The target was the SF3 helicase domain of the initiator protein NS1 from Primate bocaparvovirus 1. The site was a largely hydrophobic surface formed by two of its helices, with an arginine-bearing loop at one edge.

Target sequence: NPLAVGHALCCVLNKQFGKQNTVCFYGPASTGKTNMAKAIVQGIRLYGCVNHLNKGFVFNDCRQRLVVWWEECLMHQDWVEPAKCILGGTECRIDVKHRDSVLLTQTPVIISTNHDIYAVVGGNSVSHVHAAPLKERVIQLNFMKQLPQTFGEITA

Starting minibinder, 65 residues: QEGYLRGAIMFAEELYNVMVRLNREAGYDSEEDKRAVQYAVVRFLKVVWDLSDEDARKVVEEILQ

Computed backbone of the complex, before any changes:
Amino acid sequence: NPLAVGHALCCVLNKQFGKQNTVCFYGPASTGKTNMAKAIVQGIRLYGCVNHLNKGFVFNDCRQRLVVWWEECLMHQDWVEPAKCILGGTECRIDVKHRDSVLLTQTPVIISTNHDIYAVVGGNSVSHVHAAPLKERVIQLNFMKQLPQTFGEITA
Amino acid sequence: QEGYLRGAIMFAEELYNVMVRLNREAGYDSEEDKRAVQYAVVRFLKVVWDLSDEDARKVVEEILQ
């Protein structure tokens, strides 16, 4: 439903949904989710990215930005707690490399991923303890052809 | 259908205005910044509304009037 997708996105960018501070474009490769996320962030001149390789500082690039793009989001026990604050639009302190922690103010988040972000990984384990609080913060939009038409609907 | 394109125009106008305002609030109010938003909206229309490049650009041109 294109109108519903557009409305959700605009409300999150306008910070109108409070705790629901994140839109997640979820789907397998080749569904256009990454292209759409890219289109939005390239139009917003001051965006930040989450970098899983920046151990201990994965949110370093998110401070003082208009929007955060979390490409290929994977939820890990190392960052799930600050992630819940960021995804929920709660002001929070984040560690910055070579500096004191800084305050991250409410910043809309756009996730594009094919991973189950509600399954938190750590070492060799997976935990769903955080699923409910994460779902409260995220508006998930599924990019799967035919899913809305065939999933639970009347078929011909 | 005409209703489908009308919906696309309403959506494009809303998204364009939100993105332009966000940029403006941060000091990005140049014509280049506005063109970046136009391009982003065109790409969004192509993906979400399944419009051709030509139709997506026409929708954006329409909202700029």

All structures and binding effects described here were predicted by computation, and none was measured.

In the starting model, binder helix 1 ran along target Gly6, Leu9, Cys10, Leu13 and Asn14. Binder helix 2 covered target Met36, Ala39 and Ile40 and reached Pro2 and Leu3, while the region joining these helices surrounded target Arg45. Each variant was made from the best design so far, called the working design, and compared with it. Changes always refer to binder residues.

## Variant 1: Ala40Phe/Arg43Gln

Ala40Phe/Arg43Gln left predicted affinity about the same, and the starting design stayed in place. Where alanine had touched target Ala39, phenylalanine also reached Met36 and Ile40. Glutamine stayed against target Ala39 but lacked the arginine's hydrogen bond to Gln42. Binder Val18 and Phe44 lost some packing while Phe11 gained some, so gains and losses may have cancelled.

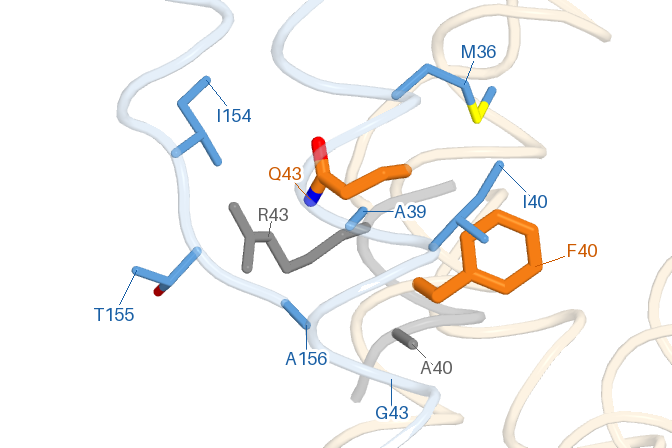
Arg43Gln and Ala40Phe near target Met36, Ala39 and Ile40, with old side chains in gray, new ones in orange and target residues in blue. These views use one predicted model apiece and draw its polar contacts as dashes; the text follows the consensus of the predictions, so the two can differ.

## Variant 2: Leu15Tyr/Trp49Tyr

Predicted affinity fell with Leu15Tyr/Trp49Tyr, and the pair was dropped. Binder Tyr15 kept the leucine's contacts with target Leu9 and Cys10 and added Leu13 and Ile40. Binder Tyr49 stayed on target Pro2 and Leu3, adding a hydrogen bond to the Pro2 backbone. A bulky ring with a hydroxyl may have suited the nonpolar surroundings of position 15 poorly, as neighbouring binder Val18 lost packing, but neither change was tested alone.

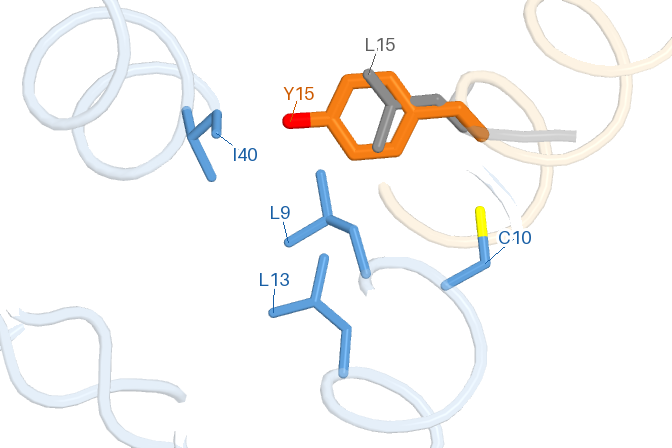
Leu15Tyr among target Leu9, Cys10, Leu13 and Ile40.

## Variant 3: Phe44Ile/Trp49Phe

Phe44Ile/Trp49Phe was predicted to improve binding and became the working design. At binder position 44, isoleucine gave up target Val5 and Leu9, kept Met36 and Ile40, and picked up Ala39. The smaller ring at position 49 held target Pro2 but no longer Leu3. Both positions remained hydrophobic, and the contacts offered no clear reason for the gain.

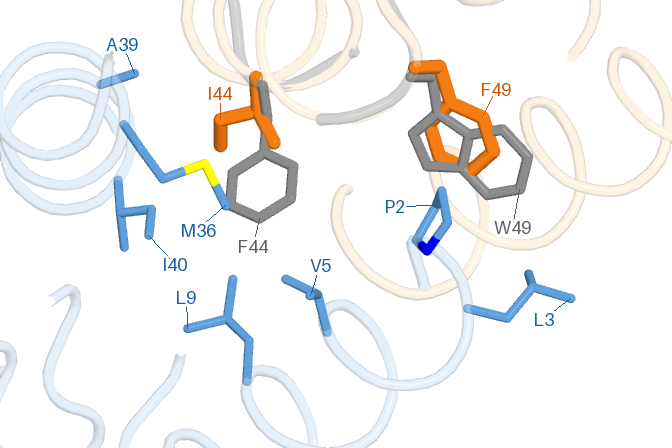
Phe44Ile and Trp49Phe with target Pro2, Leu3, Met36, Ala39 and Ile40.

## Variant 4: Leu22Ile/Ala40Val/Arg43Met

With Leu22Ile/Ala40Val/Arg43Met, predicted affinity fell sharply, so none of the changes was kept. Binder Ile22 firmed up marginal contacts with target Leu13 and Leu66, and binder Val40 met target Ala39 and Ile40. Methionine exchanged the arginine's contacts, including its hydrogen bond to target Gln42, for Asn35, Met36, Phe151 and Ile154.

Binder Asn23 also lost its hydrogen bond to the target Arg45 backbone. Isoleucine and valine branch at the beta carbon, close to the main chain, and may have sat awkwardly in these helices despite the added packing.

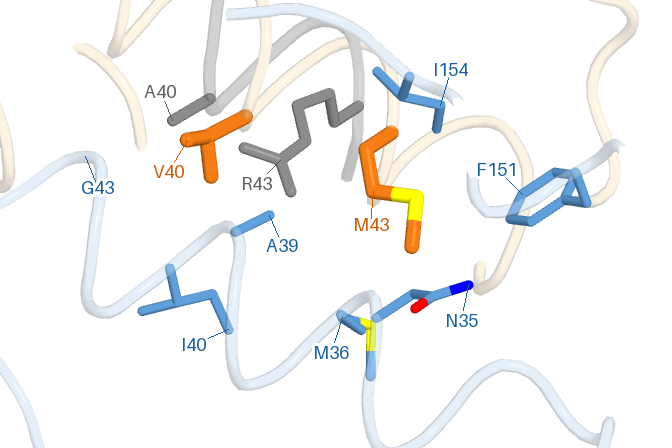
Arg43Met and Ala40Val beside target Asn35, Met36, Ala39, Ile40, Phe151 and Ile154.

## Variant 5: Glu14Lys/Asn23Leu

Glu14Lys/Asn23Leu was predicted to impair binding severely and was discarded. The binder could not be placed reliably, leaving only the old contacts to interpret. Binder Glu14 had rested on target Cys10, and binder Asn23 had hydrogen-bonded to the backbone of target Gly43 and Arg45. A leucine side chain cannot make such bonds, a plausible cause, although the charge reversal at position 14 may have contributed.

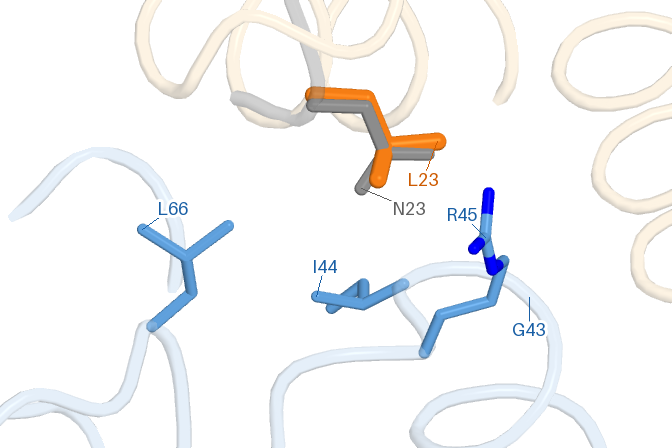
Asn23Leu next to target Gly43, Ile44, Arg45 and Leu66.

## Variant 6: Arg43Glu/Ile44Phe/Asp50Asn

Predicted affinity rose with Arg43Glu/Ile44Phe/Asp50Asn, and all three changes entered the working design. The restored binder Phe44 spanned both target helices through Gly6, Leu9 and Met36, whereas isoleucine had engaged only one. Binder Glu43 kept target Ala39 without the hydrogen bond to Gln42, and position 50 had no lasting contact before or after. Binder Phe11 also gained target Leu3 and His7. Broader aromatic packing may have helped, but its effect could not be separated from the altered charges.

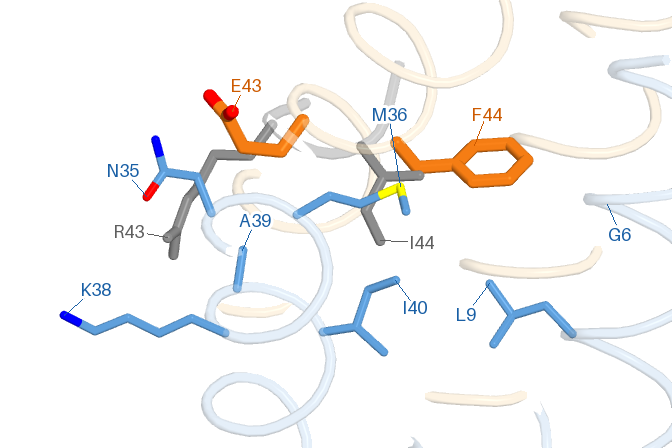
Ile44Phe and Arg43Glu with target Gly6, Leu9, Met36, Lys38 and Ala39.

## Variant 7: Val18Thr/Glu25Asp/Ala40Gly

Val18Thr/Glu25Asp/Ala40Gly lowered predicted affinity and was set aside. Binder Val18 had nestled against target Leu13 and Asn14, whereas the similarly shaped but polar threonine offered only a hydrogen bond to Asn14. Glycine loosened the alanine's contact with target Ala39 and Ile40, and binder position 25 stayed out of the interface. The new hydrogen bond may not have repaid the lost nonpolar packing.

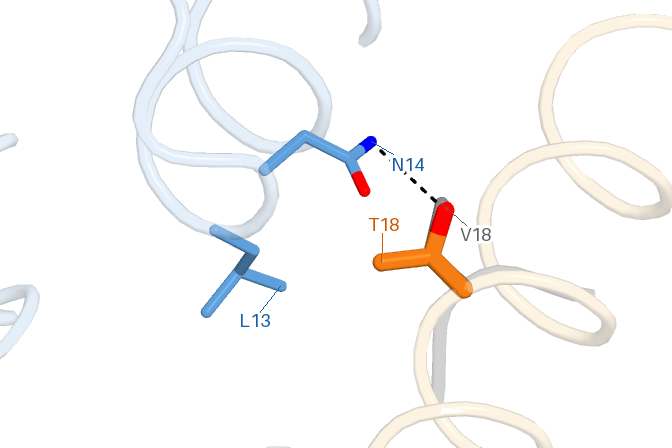
Val18Thr beside target Leu13 and Asn14.

## Variant 8: Tyr4Val/Arg21Val

Tyr4Val/Arg21Val was predicted to impair binding, so the working design stood. Binder Tyr4 had leaned on target Pro2, which valine scarcely reached. Binder Arg21 had hydrogen-bonded to target Asn14, and its replacement found no steady partner. Shorter side chains probably weakened the hold at both ends of helix 1, although either change could have dominated.

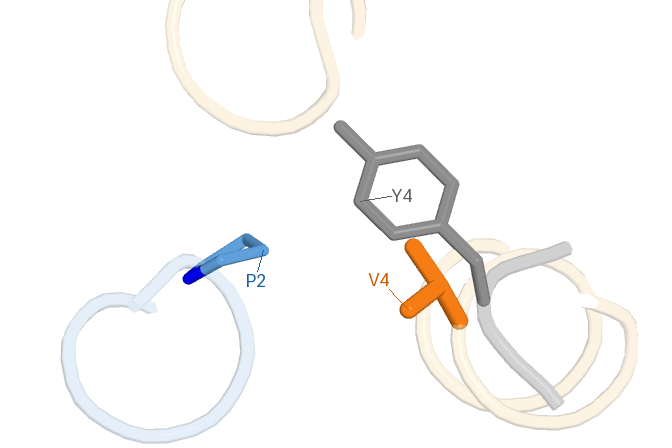
Tyr4Val near target Pro2.

## Variant 9: Glu13Arg/Arg57Lys

Predicted affinity held level with Glu13Arg/Arg57Lys, which was not adopted. Neither binder position engaged the target consistently, with either the old or the new side chain. That may explain why even a charge reversal was tolerated.

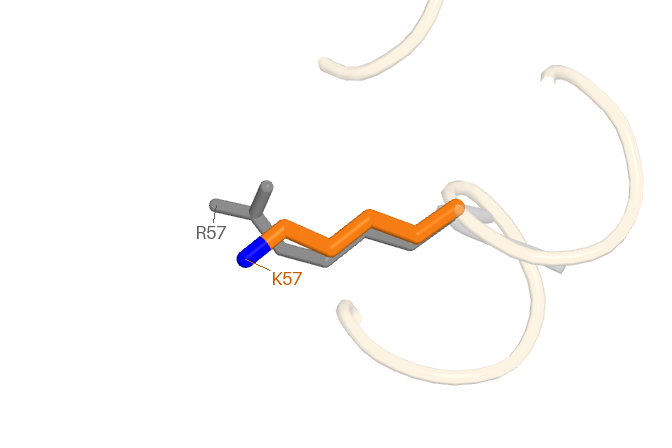
Arg57Lys, with no target residue near enough to be drawn.

## Variant 10: Glu13Arg/Ala40Gly

Glu13Arg/Ala40Gly made no appreciable difference to predicted binding and was not kept. Without the alanine methyl group, binder position 40 only grazed target Ala39 and Ile40, while binder Leu22, Tyr28 and Ala36 gained packing around the target's Arg45 loop. Since glycine was tolerated here, the loss in variant 7 more likely came from another change, with Val18Thr the stronger suspect.

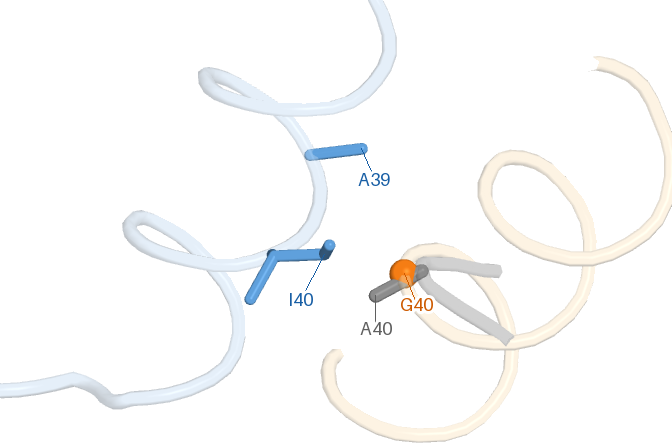
Ala40Gly opposite target Ala39 and Ile40.

## Variant 11: Ala40Ile/Asn50His

Predicted affinity fell steeply with Ala40Ile/Asn50His, and the variant was rejected. No dependable model of the complex emerged. Binder Ala40 had sat against target Ala39 and Ile40 while binder Asn50 had no regular partner, which pointed tentatively to position 40. Size alone was a poor explanation, because phenylalanine had been tolerated there. Beta branching, shared with the valine of variant 4, fitted the pattern better.

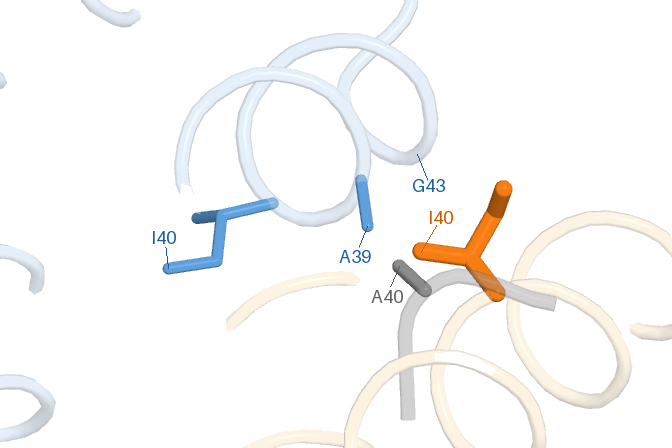
Ala40Ile with target Ala39, Ile40 and Gly43.

## Variant 12: Tyr39Lys/Val47Phe

Tyr39Lys/Val47Phe was predicted to impair binding greatly and went no further. Lysine lost the tyrosine's contact with target Ala39. Phenylalanine kept the valine's contacts with target Gly32 and Met36 but traded Phe143 for Asn35 and Leu147. Binder Ala40 also came away from target Ala39 and Ile40, suggesting that the larger ring may have wedged helix 2 out of position.

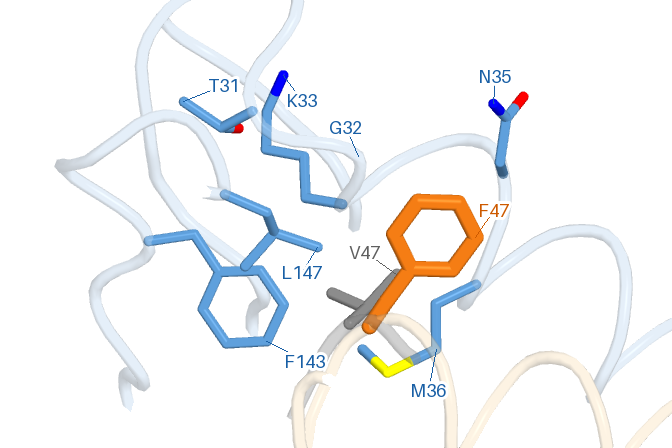
Val47Phe among target Gly32, Asn35, Met36, Phe143 and Leu147.

## Variant 13: Val37Thr/Phe44Val/Phe49Leu

Val37Thr/Phe44Val/Phe49Leu brought a fall in predicted affinity and was not carried forward. Threonine turned a faint contact with target Gly43 into a backbone hydrogen bond, and leucine kept target Pro2 and Leu3 while adding Phe151. Binder Val44 touched target Met36 and Ile40 but not Gly6 or Leu9. Isoleucine had made a similar retreat in variant 3 without apparent harm, so the cost may have lain in the combination, perhaps in removing both aromatic rings together.

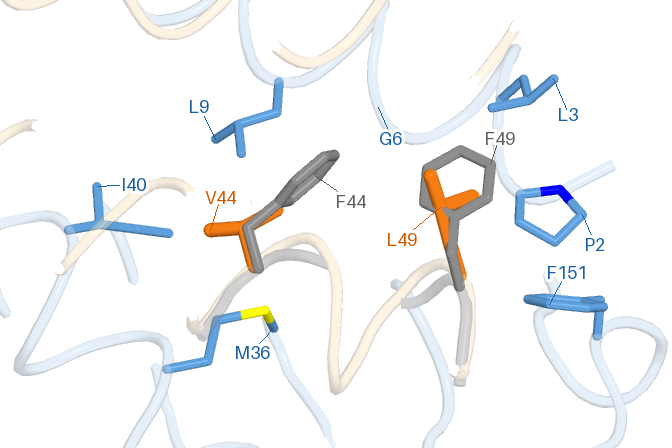
Phe44Val and Phe49Leu with target Pro2, Leu3, Gly6, Leu9, Met36 and Ile40.

## Variant 14: Tyr28Phe/Phe49Trp

Predicted binding was essentially unchanged by Tyr28Phe/Phe49Trp, and the working design remained. Binder position 28 still lay against target Arg45, so the tyrosine hydroxyl seemed dispensable. Tryptophan covered target Pro2 and Leu3 just as phenylalanine had, consistent with either ring suiting this nonpolar patch.

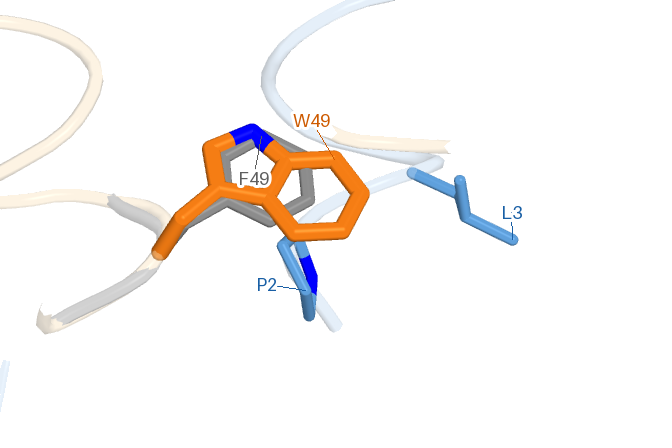
Phe49Trp beside target Pro2 and Leu3.

## Variant 15: Leu22Ile/Asn23Ala

Leu22Ile/Asn23Ala was predicted to impair binding and was dropped. Isoleucine pressed more closely than leucine on target Leu13, Ile44 and Leu66. Alanine kept target Ile44 but lost the asparagine's contact with Arg45 and its hydrogen bond to the Gly43 backbone. As in variant 5, removing this polar anchor was a plausible cause, although Leu22Ile had also been part of an unfavorable variant.

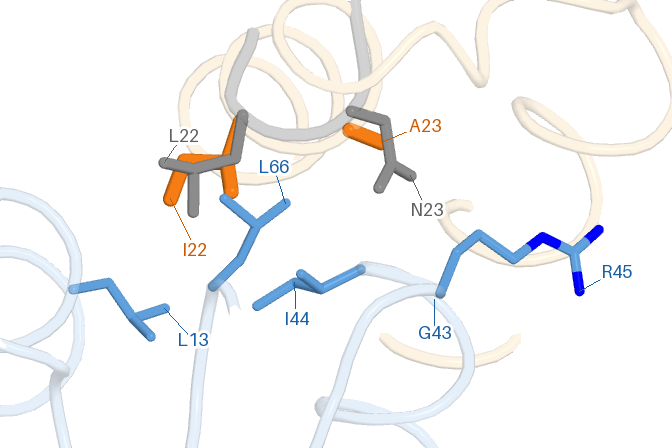
Asn23Ala and Leu22Ile near target Leu13, Gly43, Ile44, Arg45 and Leu66.

## Variant 16: Asp33Gln/Phe44Asn/Val48Leu

With Asp33Gln/Phe44Asn/Val48Leu, predicted affinity stayed roughly level, and nothing was retained. Glutamine replaced the salt bridge to target Arg45 with packing and hydrogen bonding, and also bonded to the Gly43 backbone. Binder Asn44 left target Gly6 and Leu9 but touched Ile40 and hydrogen-bonded to the Met36 backbone. Binder Leu48 kept target Pro2 and Val5 while losing Met36 and Phe143. The new polar interactions may have offset the lost packing.

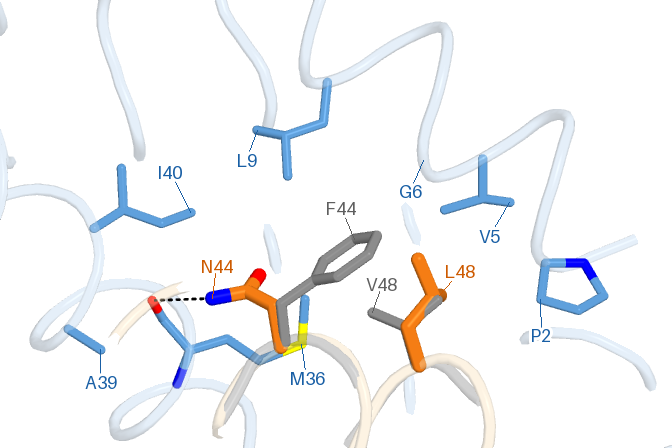
Val48Leu and Phe44Asn with target Pro2, Val5, Gly6, Leu9, Met36 and Ile40.

## Variant 17: Phe11Gln/Tyr28Glu

Phe11Gln/Tyr28Glu had little effect on predicted affinity and was passed over. Glutamine preserved the ring's contacts with target Leu3 and Gly6 and formed a hydrogen bond to the His7 backbone. Glutamate lay along target Arg45 as tyrosine had. The methylene groups of long polar side chains can supply some packing, which may have sufficed here.

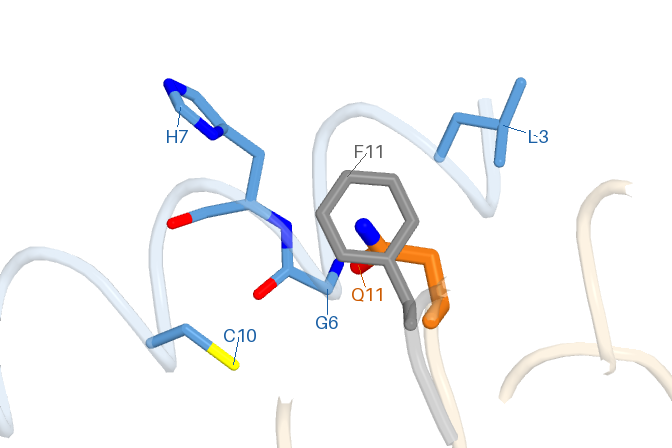
Phe11Gln among target Leu3, Gly6, His7 and Cys10.

## Variant 18: Ala40Gly/Phe49Trp

Ala40Gly/Phe49Trp was predicted neither to improve nor to impair binding, leaving the working design as it was. Glycine again made only glancing contact with target Ala39 and Ile40, and tryptophan held target Pro2 without Leu3. A new salt bridge between binder Glu32 and target Arg45 may have helped to compensate.

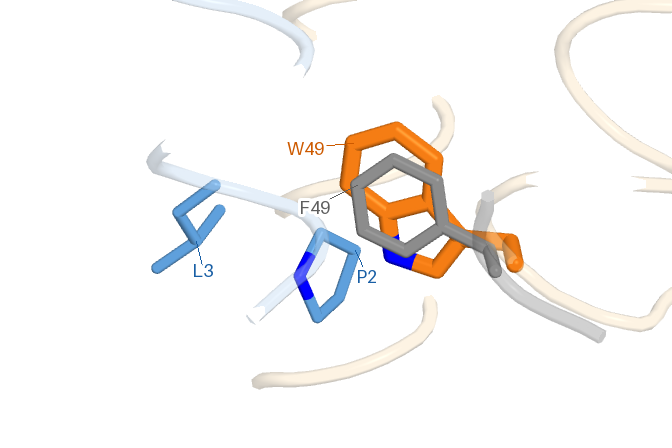
Phe49Trp shown with target Pro2 and Leu3.

## Variant 19: Gln1Ser/Phe49Trp

Predicted affinity rose slightly with Gln1Ser/Phe49Trp, which became the working design. Neither side chain at binder position 1 had a stable partner, and tryptophan covered the same target Pro2 and Leu3 as phenylalanine. The contacts did not explain the small gain, and since two earlier variants containing Phe49Trp had been neutral, tryptophan could not be given the credit.

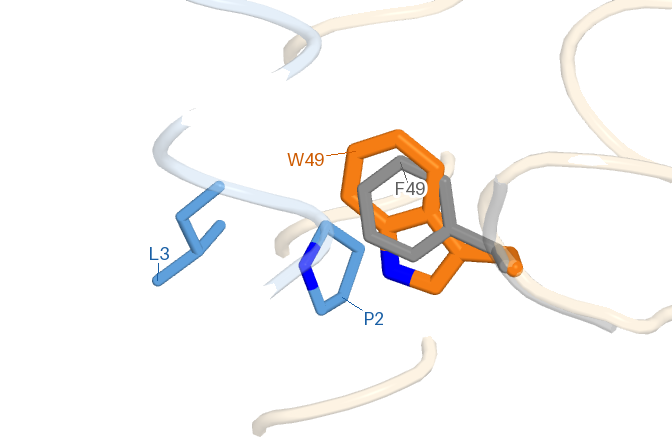
Phe49Trp next to target Pro2 and Leu3.

## The final design

Variant 19 was the best design overall, with predicted binding far better than that of the start. Its net changes were Gln1Ser/Arg43Glu/Asp50Asn, because positions 44 and 49 had returned to their original residues. Of the three, only binder Glu43 touched the target steadily. Replacing a positive charge with a negative one near target Lys38 may have helped, but no salt bridge was seen there and the change was never tested alone.

Final sequence: SEGYLRGAIMFAEELYNVMVRLNREAGYDSEEDKRAVQYAVVEFLKVVWNLSDEDARKVVEEILQ

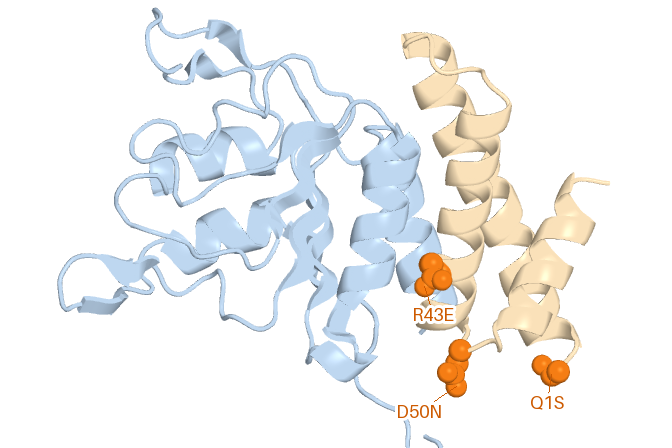
The whole final complex, with the target in pale blue, the binder in pale orange and side chains that differ from the start as orange spheres.

## What this target wants from a binder

The predictions favored a hydrophobic face built from two helices. On binder helix 1, aliphatic Leu15 and Val18, together with Met19, covered target Leu9, Cys10, Leu13, Ile40 and Ile44. On binder helix 2, Phe44, compact valines at 47 and 48 and an aromatic ring at 49 covered target Met36 and the patch from Pro2 to Leu9. Alanine suited position 40, with glycine and phenylalanine tolerated, and glutamate at 43 accompanied the best results.

Polar anchors completed the modelled interface: binder Arg21 to target Asn14, binder Asn23 to the target Gly43 backbone, and binder Asp33 to target Arg45. Binder positions 11, 28, 33 and 44 accepted polar replacements that maintained contact.

Because changes came in groups, the cautions remained inferences. The predictions argued against beta-branched residues at binder positions 22 and 40, large rings at 15 and 47, a polar residue at 18, shortening Tyr4 and Arg21 together, and removing the hydrogen-bonding side chain of Asn23.